Q: The target is an HxlR family transcriptional regulator from Streptomyces: MVHRRHDPDVCGVTAAIAVIEGKWKTTLLWLLESGPHRPAALRRQVPGLTEKVLTVALREMEADGLVHREVHDVLPPKTVYSLTGFGRDLAEALGPLSDWGYRRLEKMTEAEAEAS

The starting minibinder is: SRAKREIRSLLKSAAIVLKFHPDKVPELHRKAKRLVEMAARGELDFDGIERVAKEALEHVPVLGPEGGWALRDAAKRILELVAEVR

Computed backbone of the complex, before any changes:
């Protein structure tokens, strides 16, 4: 949760972390990277994700330029979400970051084994 | 030689990811670990490496966002490099 803007001391890492904060946004990036999804399809794949929480997360991701919302002109209206090019760029950056994280987890596991 | 060094590094990365998901991909972890051990001795089994990398891509959805980001990245790069050195 962010309580203030970071305009005077803008940091690229902080800015990137801010748009993926929260429980579900990296998972939603993952799912949307595979293609466009309707909200019901996203919920089906994420146990514990409520419609209200999903709507808020997708709205925030849209405001951050990560996803595109398309509304089909039918009755009832059908909404489909997809990654923007900017969102796809962010998703690609998560690969190396995740790799670094796993190397750190490995180091922690080795350190615990040596201390035992 | 540069490609071979990078393949060894990427195999290690993939094996680490798989190590942290033993219940999801236990057989694949064992295969990757064996290839890492061979590579450490200078033995690059390109057919085996290609097979494991392709199998890893098939299992990326099983890992989801927890391990899929890293595994997919490593496996795709491995396949590119193997194609270059053959």
């Amino acid at each position: 949760m962010v309580h203030r803007r970071h305009d005077p001391d803008v940091c690229g890492v902080t800015a990137a972390i801010a748009v993926i904060e929260g429980k579900w946004k990296t998972t939603l990036l993952w799912l949307l990277e595979s293609g466009p999804h309707r909200p019901a399809a996203l919920r089906r794949q994420v146990p514990g994700l409520t419609e209200k929480v999903l709507t808020v997360a997708l709205r925030e991701m849209e405001a951050d330029g990560l996803v595109h919302r398309e509304v089909h002109d039918v009755l009832p209206p059908k909404t489909v979400y997809s990654l923007t090019g900017f969102g796809r760029d962010l998703a690609e950056a998560l690969g190396p970051l995740s790799d670094w994280g796993y190397r750190r987890l490995e180091k922690m596991t080795e350190a615990e084994a040596e201390a035992s | 030689s540069r490609a071979k060094r990078e393949i060894r590094s990427l195999l290690k990365s993939a094996a680490i990811v798989l190590k942290f998901h033993p219940d999801k991909v236990p057989e694949l972890h064992r295969k990757a670990k064996r290839l890492v051990e061979m590579a450490a001795r200078g033995e690059l089994d390109f057919d085996g490496i290609e097979r494991v990398a392709k199998e890893a891509l098939e299992h990326v959805p099983v890992l989801g966002p927890e391990g899929g980001w890293a595994l997919r990245d490593a496996a795709k790069r491995i396949l590119e490099l193997v194609a270059e050195v053959r």

A: All structures and binding effects here are computed estimates, untested by experiment.

Q: Binder Trp69, in helix 4, packs against the target's Leu29, Trp30, Glu33, Ala91 and Leu94. Rate Trp69 to Phe as positive, negative or null for predicted affinity.

A: Positive, most likely. Phe keeps only Trp30, Ala91 and Leu94, but its smaller ring may fit this hydrophobic patch more comfortably. This variant becomes the incumbent, the design to beat.

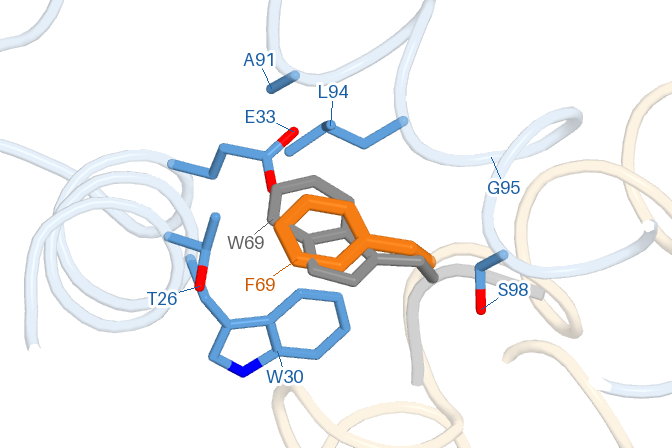
Trp69 to Phe near Trp30, Ala91 and Leu94, with the old side chain gray, the new one orange and target residues blue. Only one of the repeated predictions is pictured each time, with dashes for its possible hydrogen bonds; the text counts only contacts that most of the models share.

Q: Binder Ala74, in helix 4, makes no steady target contact. Any predicted penalty from Ala74 to Leu?

A: None; it's a bonus. Leucine reaches target Asp99, probably adding buried surface. It joins Phe69 in the incumbent.

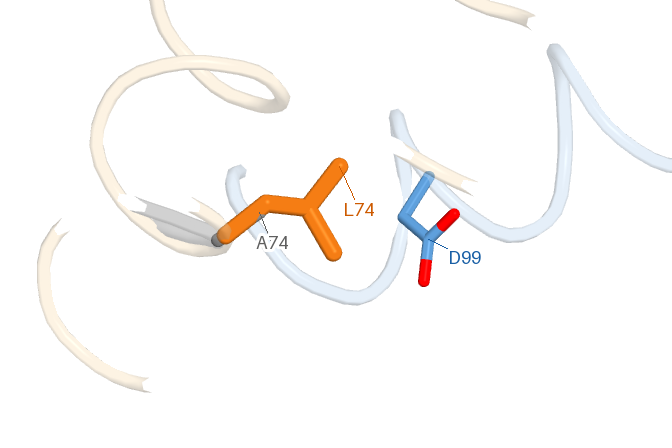
Ala74 to Leu beside target Asp99.

Q: Binder Phe20, in helix 1, rests on target Tyr102, Leu105 and Glu106. With Phe20 to Glu, would predicted binding suffer?

A: Yes, severely. No reliable bound arrangement emerges. Burying a carboxylate beside the acidic Glu106 is probably costly.

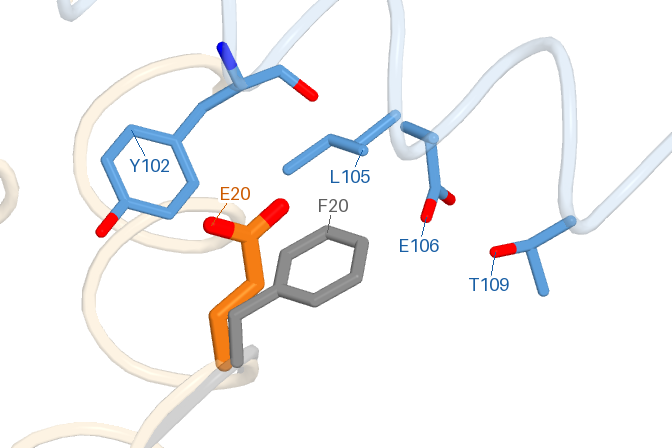
Phe20 to Glu, overlaid on the earlier pose, with target Tyr102, Leu105 and Glu106.

Q: Binder Lys19, in helix 1, packs and forms a salt bridge with target Glu106, while Leu74 touches target Asp99. True or false: Lys19 to Arg with Leu74 to Val weakens predicted binding.

A: True, greatly. Arginine keeps the bridge without the packing, and valine still touches Asp99. Valine's poor helix propensity may matter, but neither replacement is isolated.

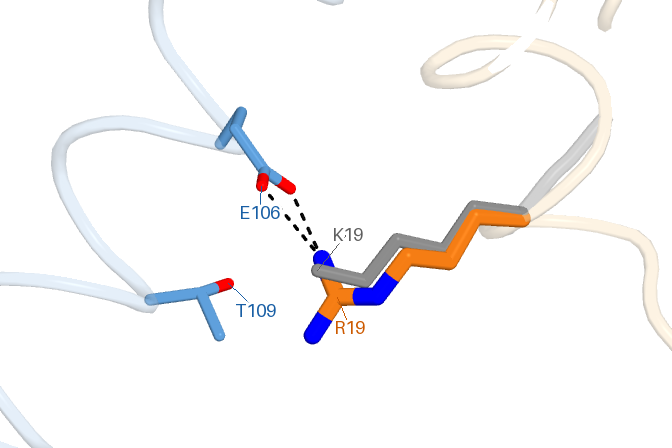
Lys19 to Arg near target Glu106 and Thr109.

Q: Binder Ile16, in helix 1, lies against target Tyr102 and Glu106. How does Ile16 to Lys rate?

A: Strongly negative, by prediction. Lysine touches Arg103 and bridges to Glu106 but leaves Tyr102, and binder Ser13 loses its hydrogen bond to target Asp99. The ion pair apparently cannot replace hydrophobic packing.

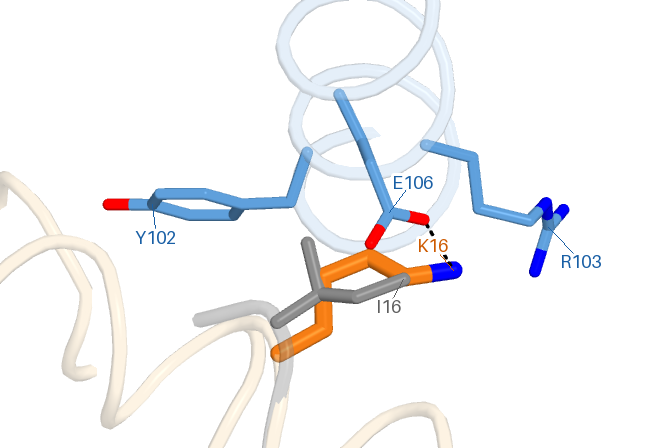
Ile16 to Lys among target Tyr102, Arg103 and Glu106.

Q: Binder Arg72, in helix 4, forms a salt bridge with target Glu33. Any penalty from Arg72 to Val?

A: Yes, a large one is predicted. Valine only grazes target Trp30. Losing the bridge is the likely cause, though binder Ser13's hydrogen bond also disappears.

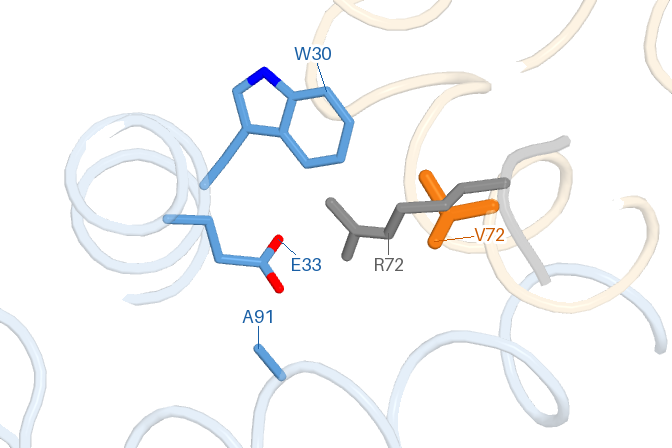
Arg72 to Val near target Trp30 and Glu33.

Q: Binder Gly68, in helix 4, just brushes target Trp30. Would Gly68 to Leu hurt binding?

A: Yes, badly, in the prediction. The complex becomes uncertain, perhaps because there is no room for a bulky side chain.

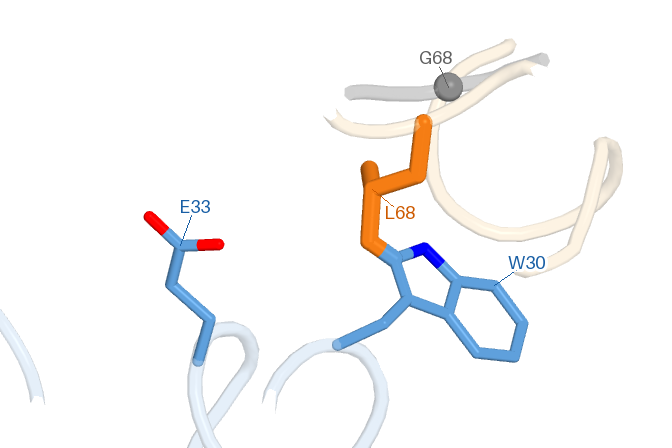
Gly68 to Leu near target Trp30 and Glu33.

Q: Binder Ala70, in helix 4, nestles against target Ser98, Asp99 and Tyr102, and Arg72 pairs with target Glu33. True or false: Ala70 to Lys with Arg72 to Lys binds less well than the incumbent.

A: True, far less well, as modelled, with no dependable placement. Crowding at 70 or shorter reach at 72 could be responsible.

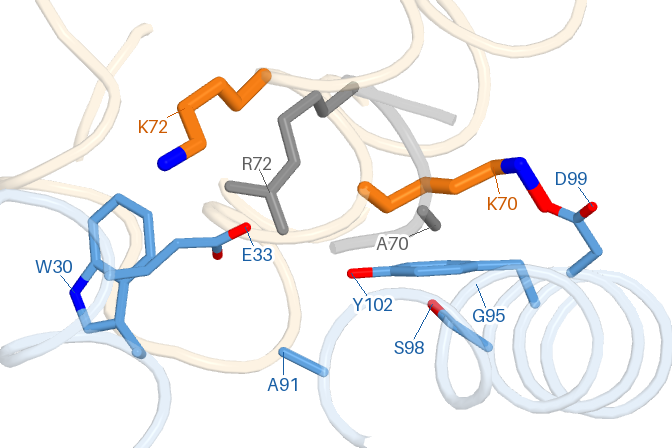
Ala70 to Lys and Arg72 to Lys, with target Glu33, Ser98, Asp99 and Tyr102.

Q: Binder Ser13, in helix 1, hydrogen-bonds to target Asp99. Is Ser13 to Asp positive, negative or null?

A: Negative, most likely. Aspartate bridges to target Arg103, binder Arg72 bonds to target Ala91's backbone, and binder Lys76 pairs with target Glu92. Repulsion from Asp99 seems to outweigh these gains.

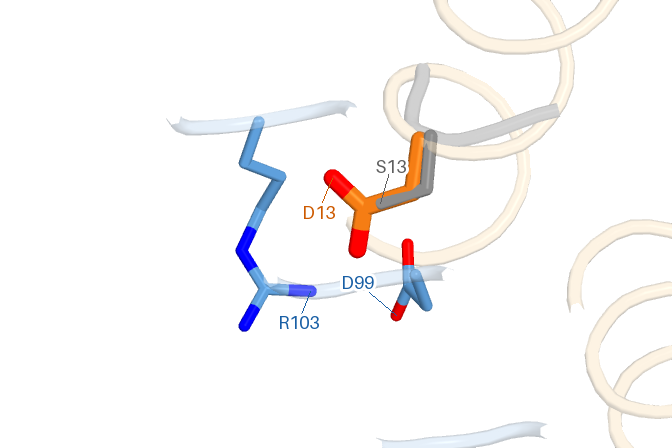
Ser13 to Asp near target Asp99 and Arg103.

Q: Binder Phe20 covers target Tyr102, Leu105 and Glu106, and the backbone of binder loop residue Glu66 hydrogen-bonds to Tyr102. Any penalty from Phe20 to Pro with Glu66 to Gln?

A: Yes, a heavy one is expected, and the binder's position is unresolved. Proline removes the aromatic ring and may strain the helix, but the pair cannot be separated.

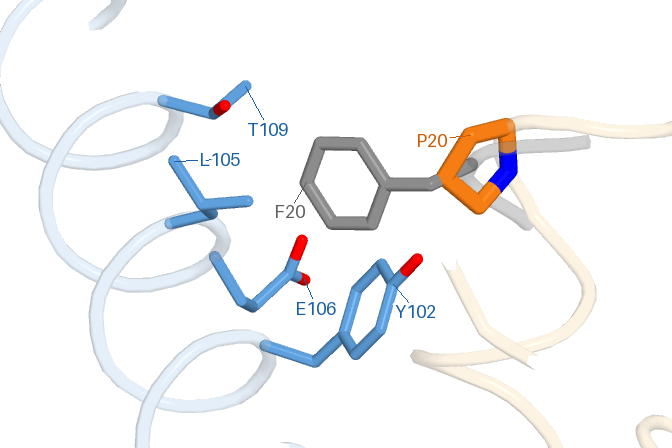
Phe20 to Pro, overlaid on the earlier pose, with target Tyr102, Leu105 and Glu106.

Q: Binder Ala70 sits against target Ser98, Asp99 and Tyr102. With Ala70 to Gln alone, would binding suffer?

A: Yes, a steep drop is predicted, with no convincing complex. As with lysine, the space is probably too tight for a long side chain.

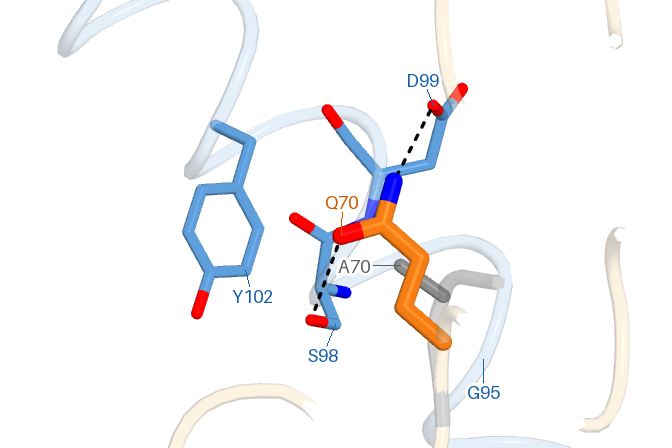
Ala70 to Gln near target Ser98, Asp99 and Tyr102.

Q: Binder loop residue Gly64 skims target Trp30, and Asp73, in helix 4, lies on target Gly95 and Pro96. True or false: Gly64 to Lys with Asp73 to Tyr weakens binding.

A: True, by prediction. Lysine makes no steady contact, while tyrosine keeps both neighbors and adds target Asp99. The loop may need glycine's flexibility, though the contacts don't settle it.

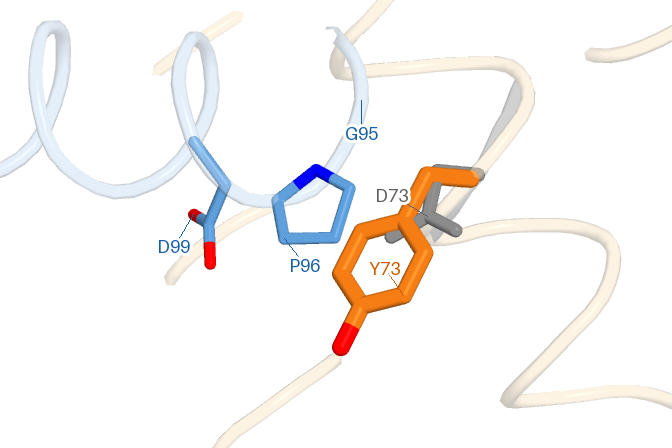
Asp73 to Tyr over target Gly95, Pro96 and Asp99.

Q: Binder loop residue Pro65 packs against target Thr27 and Trp30. How does Pro65 to Leu rate?

A: Very negative, most likely. No trustworthy pose results. Proline's rigid ring may both shape the loop and fit against the tryptophan.

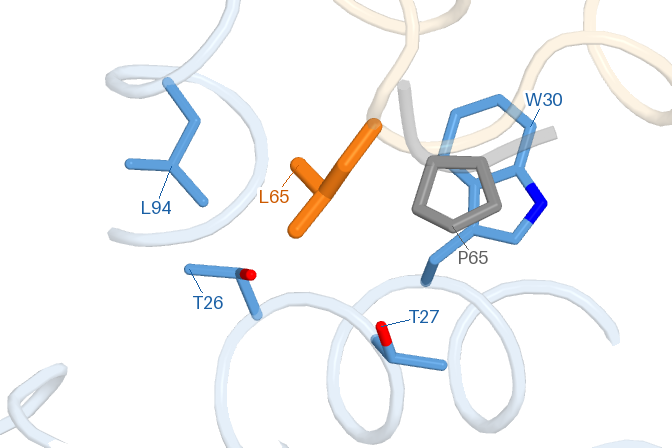
Pro65 to Leu, overlaid on the earlier pose, with target Thr27 and Trp30.

Q: Binder Arg72 pairs with target Glu33. Does Arg72 to His carry a penalty?

A: Yes, a large predicted one, with the binding mode unclear. Short and mostly neutral, histidine probably cannot sustain the salt bridge.

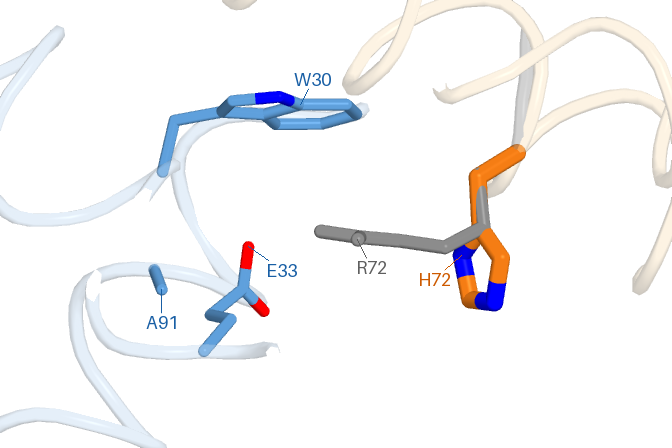
Arg72 to His, overlaid on the earlier pose, with target Trp30 and Glu33.

Q: Binder Phe69 contacts target Trp30, Ala91 and Leu94. Would binding suffer from Phe69 to Asp?

A: Yes, drastically, in the model, which finds no secure fit. This hydrophobic patch presumably needs a ring's bulk and rejects a buried charge.

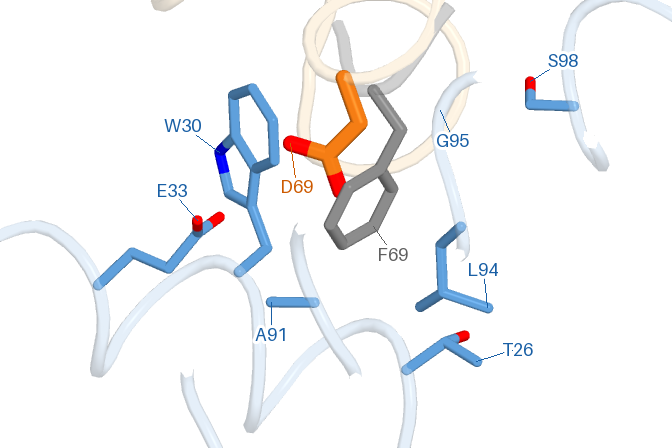
Phe69 to Asp, overlaid on the earlier pose, with target Trp30, Ala91 and Leu94.

Q: Binder Pro22, in helix 1, has no steady target contact, and Asp73 lies on target Gly95 and Pro96. True or false: Pro22 to Arg with Asp73 to Tyr weakens binding.

A: False; predicted binding improves. Arginine makes no steady contact either, while tyrosine again adds target Asp99. Broader packing may help, pointing to Lys64 as the earlier liability, but tyrosine never appears alone. Both replacements enter the incumbent.

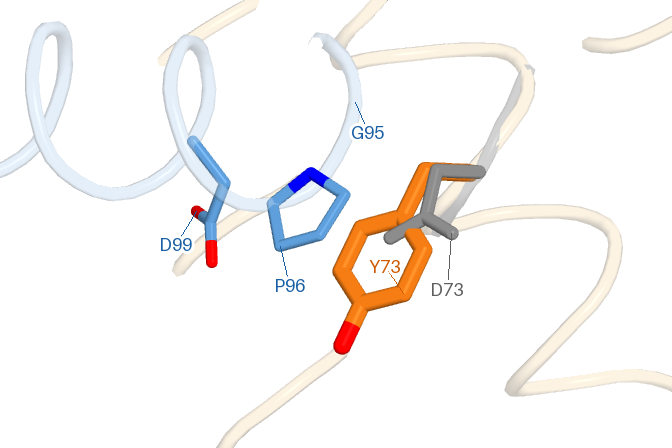
Asp73 to Tyr beside target Gly95, Pro96 and Asp99.

Q: Binder Ile16 touches target Tyr102 and Glu106, and Leu74 touches target Asp99. Rate Ile16 to Asn with Leu74 to Lys.

A: Sharply negative, most likely. Asparagine bonds to Tyr102's backbone and touches Glu106, and lysine bridges to Asp99. However, binder Lys19 and Phe20 lose Glu106, and binder His21 stops packing on Tyr102. Helix 1 seems to loosen, though either replacement could contribute.

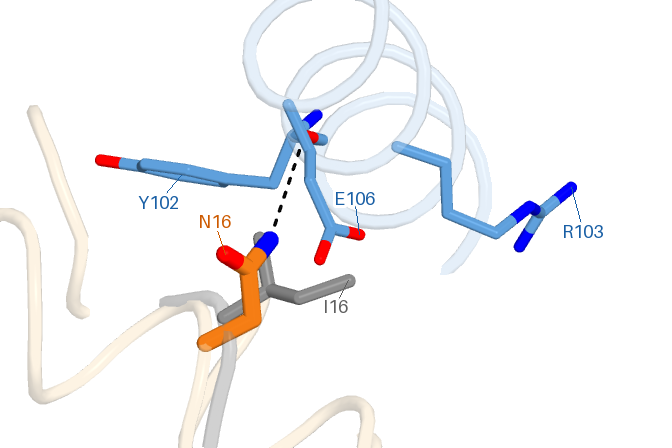
Ile16 to Asn among target Tyr102, Arg103 and Glu106.

Q: Binder Phe20 meets target Tyr102, Leu105 and Glu106, and Phe69 meets target Trp30, Ala91 and Leu94. Any penalty from Phe20 to Pro with Phe69 to Tyr?

A: None predicted, and no bonus either, so the incumbent stays. Proline hardly reaches Tyr102, and binder Lys19's bridge and His21's packing vanish. Tyrosine keeps the ring's contacts, adds target Thr26, and hydrogen-bonds to the backbones of Thr26 and Trp30. Gains and losses may cancel.

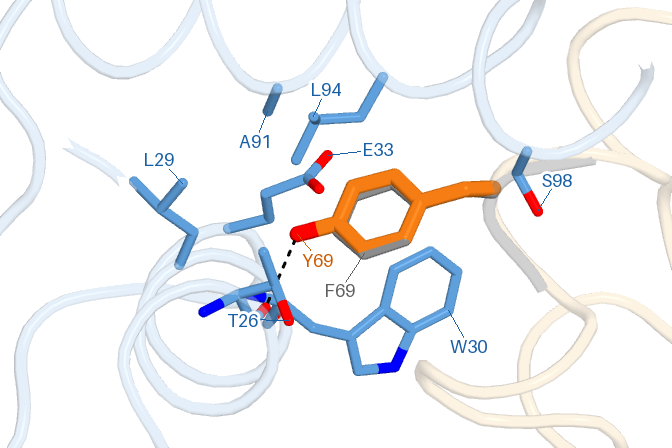
Phe69 to Tyr among target Thr26, Trp30, Ala91 and Leu94.

Q: Which design is best overall?

A: The one carrying Pro22 to Arg, Trp69 to Phe, Asp73 to Tyr and Ala74 to Leu. It is predicted to bind far better than the start, with a confidently modelled interface: SRAKREIRSLLKSAAIVLKFHRDKVPELHRKAKRLVEMAARGELDFDGIERVAKEALEHVPVLGPEGGFALRYLAKRILELVAEVR

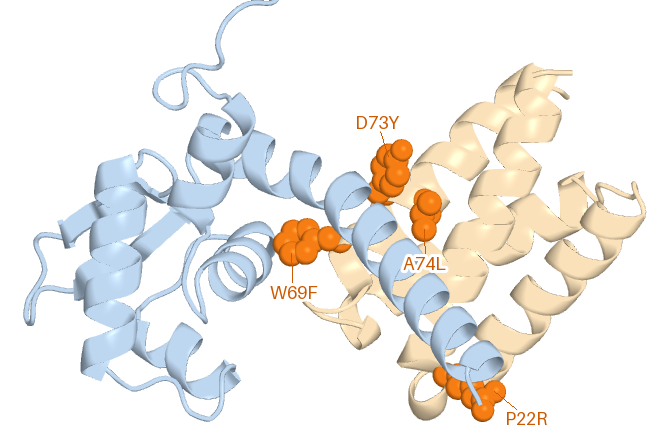
The final complex, target pale blue and binder pale orange, with side chains changed from the start as orange spheres.

Q: What does this target want from a binder?

A: The predictions favor close, largely hydrophobic packing around the target's Trp30 and Tyr102. On the Trp30 side, the binder does best with an aromatic at 69, preferably Phe over Trp, with Pro65 and Gly68 beside it and Arg72 reaching target Glu33.

On the Tyr102 side, they favor binder Ile16, Phe20 and a small Ala70, with Lys19 paired to target Glu106, although Phe20 can be spared in the variant with Tyr69. Target Asp99 suits a hydrogen bond from binder Ser13 and packing from Leu74 and possibly Tyr73.

The predictions disfavor charges at binder positions 16, 20 and 69, bulk at 68 and 70, an acid at 13, and shorter side chains at 72. A new salt bridge does not appear to repay lost packing or nearby repulsion.